# Tuning a minibinder against a Nisaea Hpt domain

The starting design is a helical minibinder of 72 residues that lays its second helix along the helices of an Hpt domain-containing protein from Nisaea.

Target sequence: MSPAVLRRLEAVVNESRERFVVDLAGRLRTLRAAVQELIDGNMEQRDLLSLVFDESLQIKGMGGTIGYNVLSLIATTLNDFVTGRTKIGRIQFEILQLHIDAMYVVIADRITDNGGILEDQVLSGLRTAVRKFG

Starting binder: SFREWFEEVEEEDPRSESGQLRFIYLHPFLKILAHALRRGGSAAEAWISSRGITREEFDELERRSDERSRAL

The predicted pose of the binder on its target:
């Protein structure tokens, strides 16, 4: 395969990745808006939890594919956290908000620390949380 | 405010299920924010600004969070 063709293929892959990143940022802004609608009394918990379940499942699948391992870790934990729930208490809601904000920061600020110190810290912390409370 | 919320997390009995639950999920988030802030991440900066905390206050909260994490 010629160097010129390789450069073209790499450009197509990078453009596709950036389009996914922009799409995910938009999805996460929508999730943050939905959280605000719940706070404002304009959305039911069941509907928010269903939306969070659907979106976290998609983000879980997409994050690793586009090279955002930390994003996938957060999405997996959030998806597990909300699976099967139609109601949550105040503390669970705080934790849900933290996950959504964390995912937004990761994608909006392009945090790709794959196999690095941040990924290790996040993985260790989330595994401990699942083991203790999960 | 976030400062008040963080103080609630710190004031809870660290051995209670509630205190452990809040902290265990909070700590990874603070590490993500700190990483983004060191890189000049605008979303991380917007997050702390919207909560009314300064960078210096955030750095202190992260340090205290790290200290508590090691004690666990």
């Amino acid at each position: 395969m010629s160097p010129a063709v390789l450069r073209r293929l790499e450009a197509v892959v990078n453009e596709s990745r950036e389009r996914f990143v922009v799409d995910l940022a938009g999805r996460l802004r929508t999730l943050r808006a939905a959280v605000q609608e719940l706070i404002d009394g304009n959305m039911e918990q069941r509907d928010l939890l269903s939306l969070v379940f659907d979106e976290s499942l998609q983000i879980k699948g997409m994050g690793g594919t586009i090279g955002y391992n930390v994003l996938s870790l957060i999405a997996t934990t959030l998806n597990d956290f909300v699976t099967g729930r139609t109601k949550i208490g105040r503390i669970q809601f705080e934790i849900l908000q933290l996950h959504i904000d964390a995912m937004y920061v990761v994608i909006a600020d392009r945090i790709t620390d794959n196999g690095g110190i941040l990924e290790d810290q996040v993985l260790s912390g989330l595994r401990t949380a699942v083991r203790k409370f999960g | 405010s976030f400062r008040e919320w963080f103080e609630e997390v710190e004031e809870e009995d660290p051995r209670s299920e509630s205190g452990q639950l809040r902290f265990i999920y909070l700590h990874p988030f603070l590490k993500i924010l700190a990483h983004a802030l060191r890189r000049g991440g605008s979303a991380a900066e917007a997050w702390i600004s919207s909560r009314g905390i300064t960078r210096e206050e955030f750095d202190e909260l992260e340090r205290r969070s790290d200290e508590r994490s090691r004690a666990l």

On that second helix, binder L21, I24, Y25, F29 and I32 cover a largely hydrophobic surface that includes target I95, L98, V106, V122 and F133. The first helix meets target R90 and E94, while the third reaches target D101 and D109.

All structures and binding effects here are computed, not measured. Each variant is compared with the parent sequence, the best design up to that point, and every mutation is on the binder.

## 1. L26F, K31Y, I32S

Under L26F, K31Y and I32S, the interface is predicted to become far weaker. F26 and Y31 gain contact with target L98 and V122, respectively, but S32 only grazes the hydrophobic patch where isoleucine met target I74, V106 and V122. A small polar group may suit that patch poorly, though its effect is not isolated.

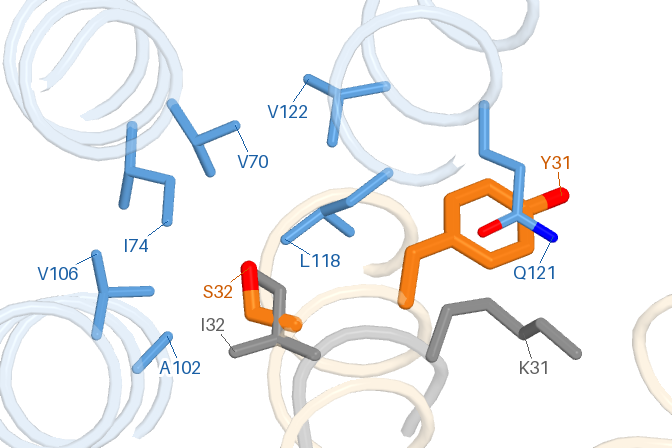
I32S and K31Y near target I74, V106, Q121 and V122, with old side chains gray, new ones orange and target residues blue. Here and below, any dashes link polar atoms that lie close in one sampled model; the discussion ignores those that don't recur across predictions.

## 2. H35F

If H35F were made, binding would probably be about the same. Both rings rest against target I111, D113 and L118, suggesting that histidine's polar nitrogens are dispensable here. The parent sequence stays.

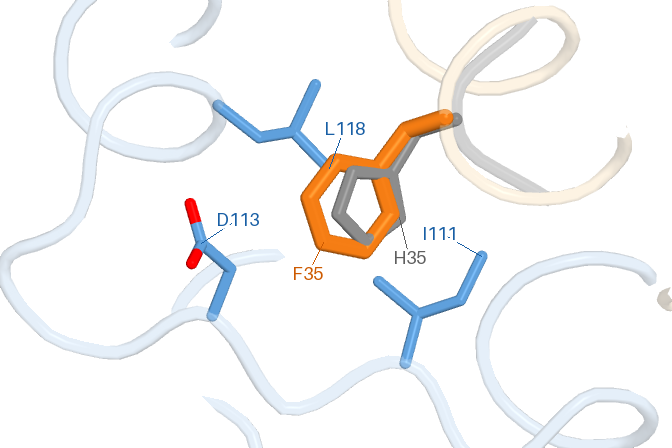
H35F beside target I111, D113 and L118.

## 3. I32V

I32V leaves predicted binding roughly level with the parent sequence and is not kept. One carbon shorter, valine only brushes target I74, V106 and V122. The patch appears to tolerate a looser fit from a side chain that remains hydrophobic.

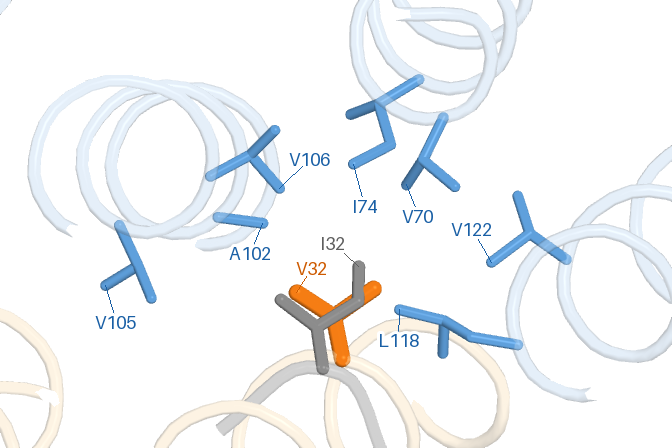
I32V among target I74, V106 and V122.

## 4. W47R

With W47R, the interface is expected to weaken greatly. Tryptophan lies against target D101 and hydrogen-bonds to it, whereas the variant cannot be placed reliably. Arginine might seem a natural partner for aspartate, but opposite charge apparently cannot replace the aromatic ring.

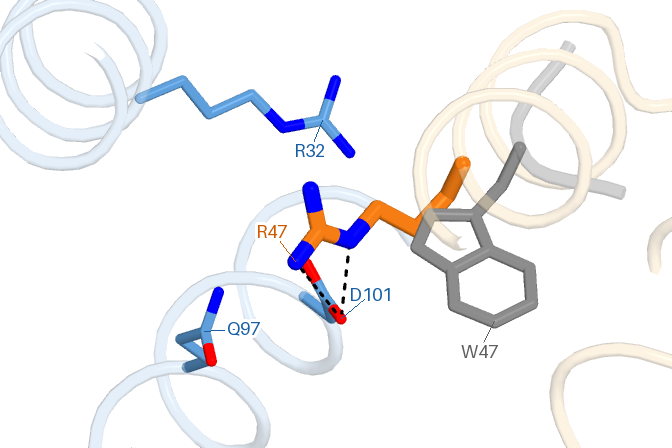
W47R near target R32, Q97 and D101.

## 5. R39N

Making R39N would probably leave binding essentially untouched. Arginine hydrogen-bonds to the backbone of target R110, while the shorter asparagine finds no lasting partner, so that bond seems to contribute little. R39 stays.

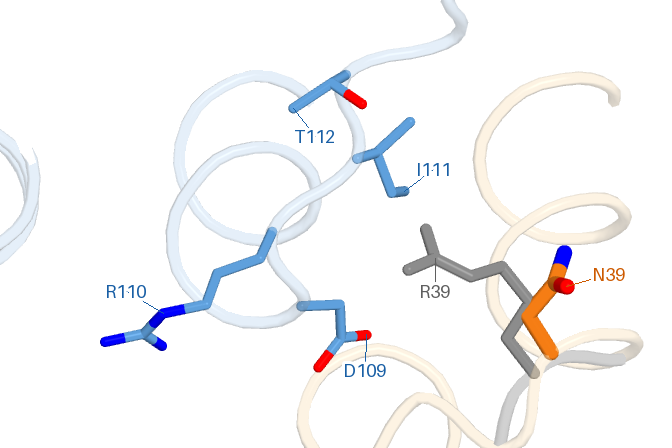
R39N near target R110 and I111.

## 6. E17I, I24Y, Y25L

E17I, I24Y and Y25L bring predicted binding down. I17 still meets target F133, but Y24 loses it, and L25 gives up target H99 and L126. Binder W5 also loses its hold on target E94 and L98, so the cost may be spread across the interface.

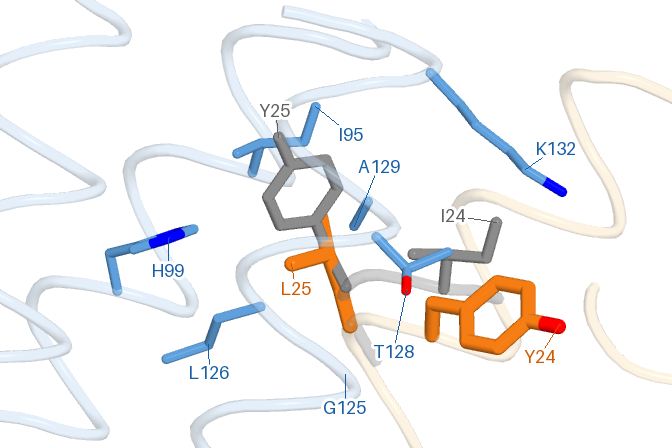
Y25L and I24Y near target I95, H99, T128 and A129.

## 7. W47Y

Under W47Y, the modelled interface becomes stronger, and the mutation joins the parent sequence. Like tryptophan, tyrosine offers target D101 both a ring and a hydrogen bond. That combination may explain why it fares better than arginine, but the contacts do not explain its advantage over tryptophan.

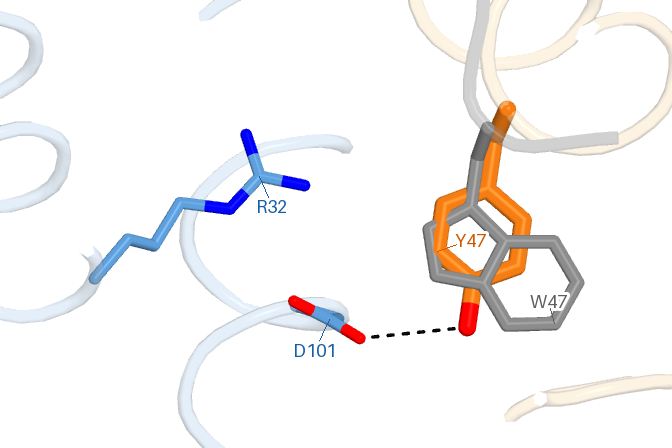
W47Y beside target R32 and D101.

## 8. L21E, R22N, I32V

If L21E, R22N and I32V were made, binding would probably be compromised. E21 trades hydrophobic contact with target I91 and I95 for a salt bridge to target R85, and N22 loses the salt bridge to target E94. Since I32V alone is neutral in variant 3, suspicion falls on the other two.

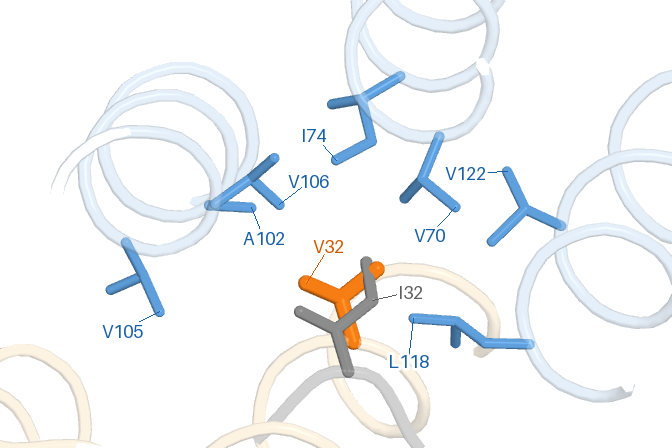
I32V near target I74, V106 and L118.

## 9. Y25R, I32T, L72I

Y25R, I32T and L72I send predicted binding far below the parent sequence. No reliable bound arrangement emerges, so only the old contacts offer clues. Y25 meets target I95, H99 and A129, and I32 sits among hydrophobic side chains, settings that may resist added charge or polarity. Binder L72 has no stable contact to lose.

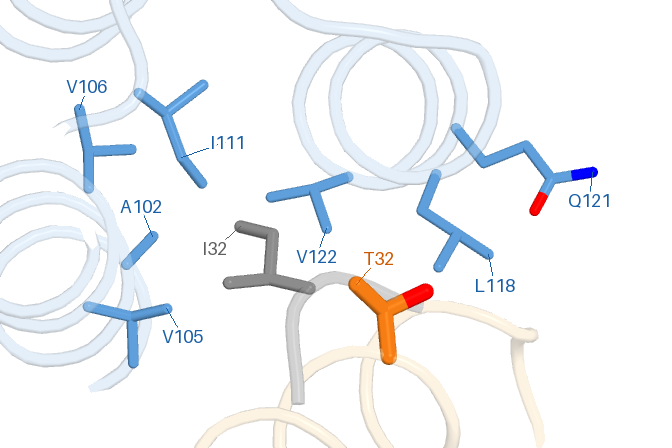
I32T near target V105, V106 and V122.

## 10. S18E, P28V, H35F

With S18E, P28V and H35F, the interface is predicted to strengthen, and all three carry forward. E18 settles against target I91, which serine hardly reaches. V28 adds target V122 to its contact with target G125, and removing proline may also steady the helix. F35 keeps histidine's neighbors and is neutral alone in variant 2, so the gain more likely comes from the others.

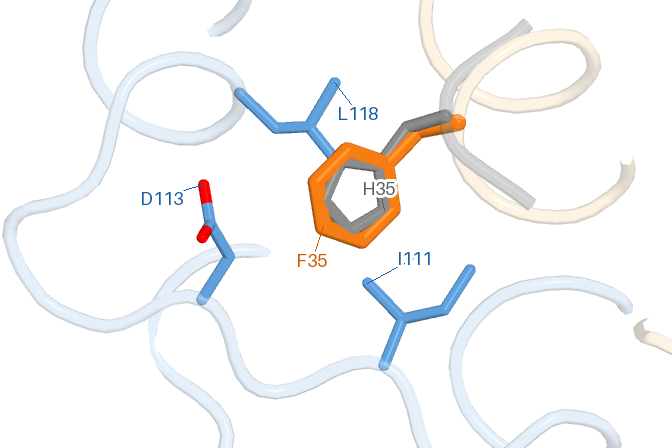
H35F against target I111, D113 and L118.

## 11. E18D, I32T, F35V

Introducing E18D, I32T and F35V would probably impair binding. D18 still meets target I91, T32 shifts from target V122 to V105, and V35 no longer reaches target D113. A hydroxyl in the hydrophobic patch or the missing ring could each contribute.

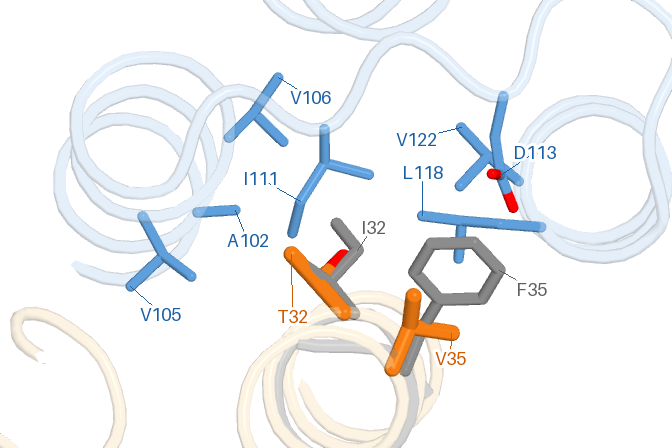
I32T and F35V near target V105, I111, D113 and V122.

## 12. E17P, Y25S, A43K

E17P, Y25S and A43K leave computed binding about flat and are not kept. P17 retains target F133. S25 exchanges tyrosine's broad contacts for target L98, while K43 gains packing against target Y104, A108 and D109. Gains may offset losses, or the tyrosine may matter less than its size suggests.

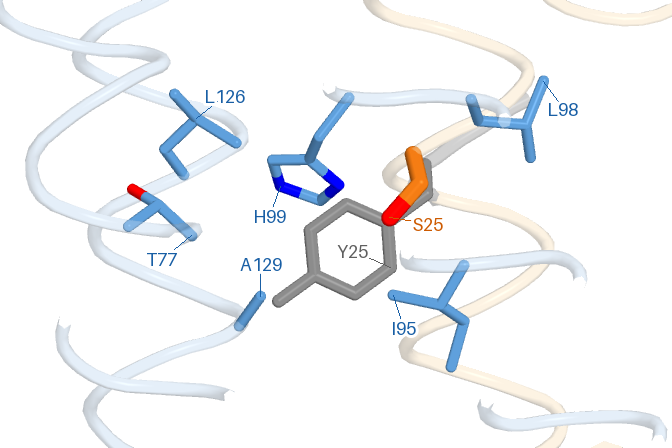
Y25S near target I95, L98, H99 and L126.

## 13. Y25V, S42A, I48L

Under Y25V, S42A and I48L, the interface is expected to become stronger, making this the parent sequence. V25 nestles against target L98 and H99, while binder L21 gains target F81 and binder R22 presses against target E94. A42 preserves the backbone hydrogen bond to target D109, and L48 makes no lasting target contact. Valine may let the helix seat better, though alanine and leucine also favor helices, so the credit cannot be divided.

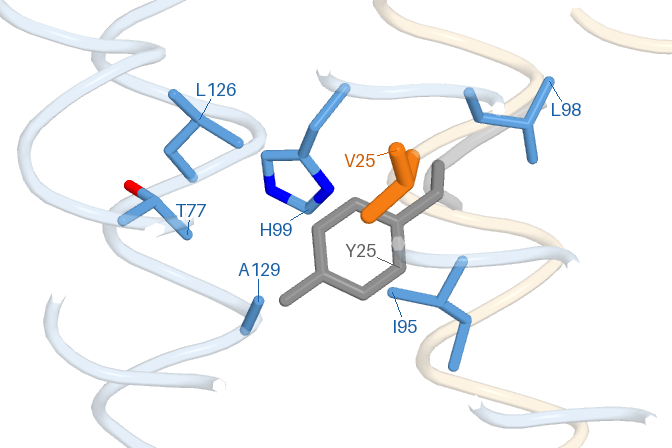
Y25V near target I95, L98 and H99.

## 14. L26S, F29W, R51E

If L26S, F29W and R51E were made, binding would probably suffer. W29 adds contact with target V105, but S26 lets go of target L98. R51E removes the salt bridge to target D101 and substitutes a like charge. These losses plausibly outweigh anything the larger ring adds.

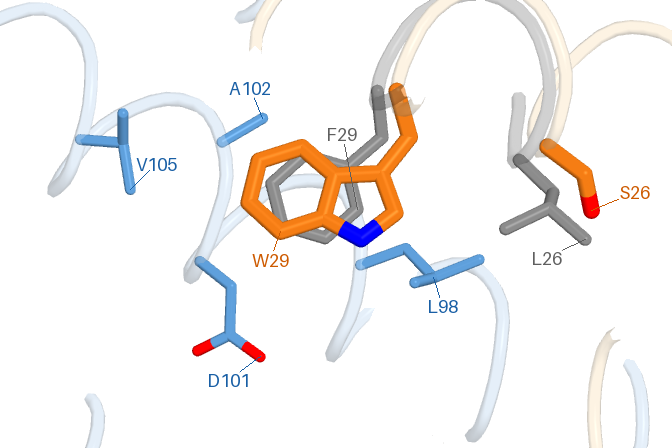
F29W and L26S near target L98, D101, A102 and V105.

## 15. E18P, L33T, R51A

E18P, L33T and R51A lower predicted binding sharply. The three positions lose their respective partners, target I91, V105 and D101. Proline may also disturb the helix, since it lacks a backbone hydrogen-bond donor.

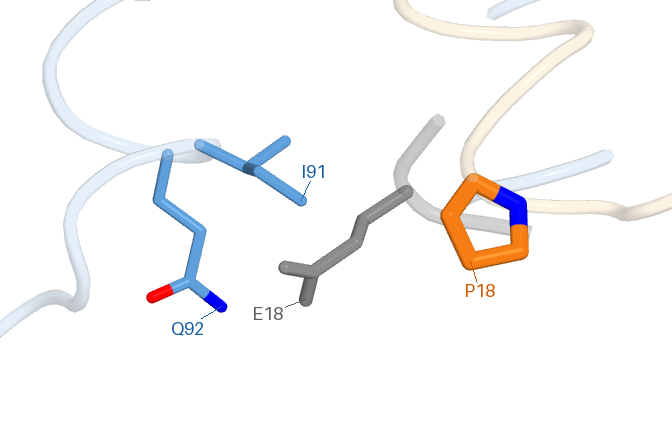
E18P beside target I91 and Q92.

## 16. E18D, R22A, L33A

With E18D, R22A and L33A, the modelled interface becomes much weaker. D18 gains a hydrogen bond to target Q92, but A22 forfeits the salt bridge to target E94, and A33 falls short of target V105. These losses echo variants 8 and 15, suggesting that they matter, although neither is tested alone.

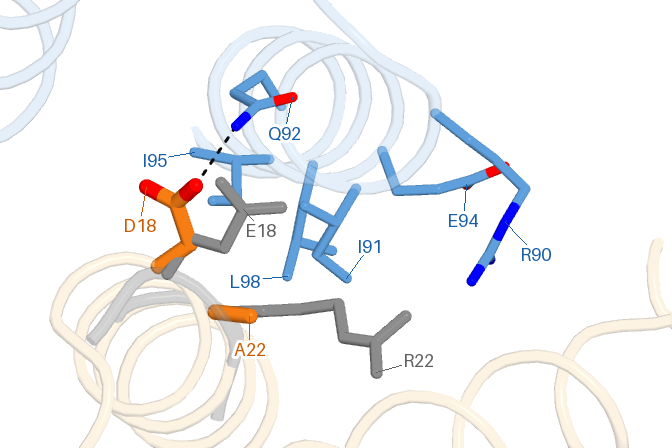
R22A and E18D near target I91, Q92, E94 and I95.

## 17. L26I, A44N, L72E

Making L26I, A44N and L72E would probably compromise binding severely. In the parent sequence, L26 contacts target L98, the A44 backbone hydrogen-bonds to target D109, and L72 skims target K132. Asparagine might crowd that backbone interaction, but the variant's placement is too uncertain to show a cause.

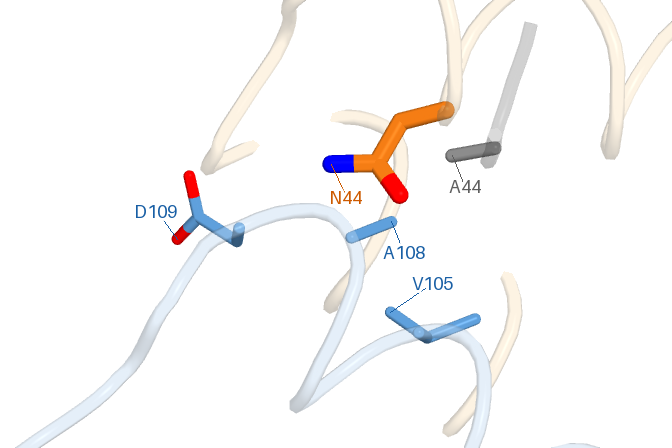
A44N near target V105, A108 and D109.

## What this target wants from a binder

The best design is variant 13, predicted to bind far better than the start. It carries S18E, Y25V, P28V, H35F, S42A, W47Y and I48L.

Final binder: SFREWFEEVEEEDPRSEEGQLRFIVLHVFLKILAFALRRGGAAAEAYLSSRGITREEFDELERRSDERSRAL

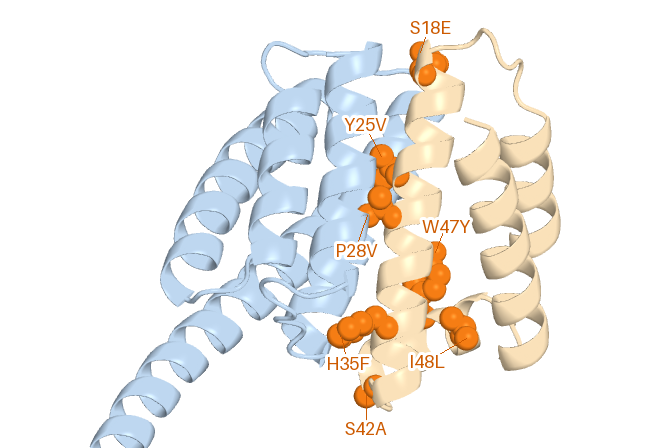
The final complex, with the target pale blue, the binder pale orange and the side chains that differ from the start as orange spheres.

The predictions favor a hydrophobic face along the binder's second helix. L21 meets target F81, I95 and F133; V25, L26 and F29 surround target L98; and V28, I32 and L33 cover the region around target V105 and V122. Bulk is not always needed: valine serves at binder positions 25 and 28 and is tolerated at 32. Position 35 accepts histidine or phenylalanine.

Around this face, they favor partners for the target's acidic residues: binder R22 for target E94, binder R51 for target D101, and the backbone of binder positions 42 to 44 for target D109. At binder position 47, tyrosine is preferred, the only predicted gain traced to a single mutation.

The predictions argue against arginine at binder position 47. With less certainty, because these mutations come in groups, they also discourage polar side chains at 21, 26 and 32, shortening L33, and removing the salt bridges of R22 or R51.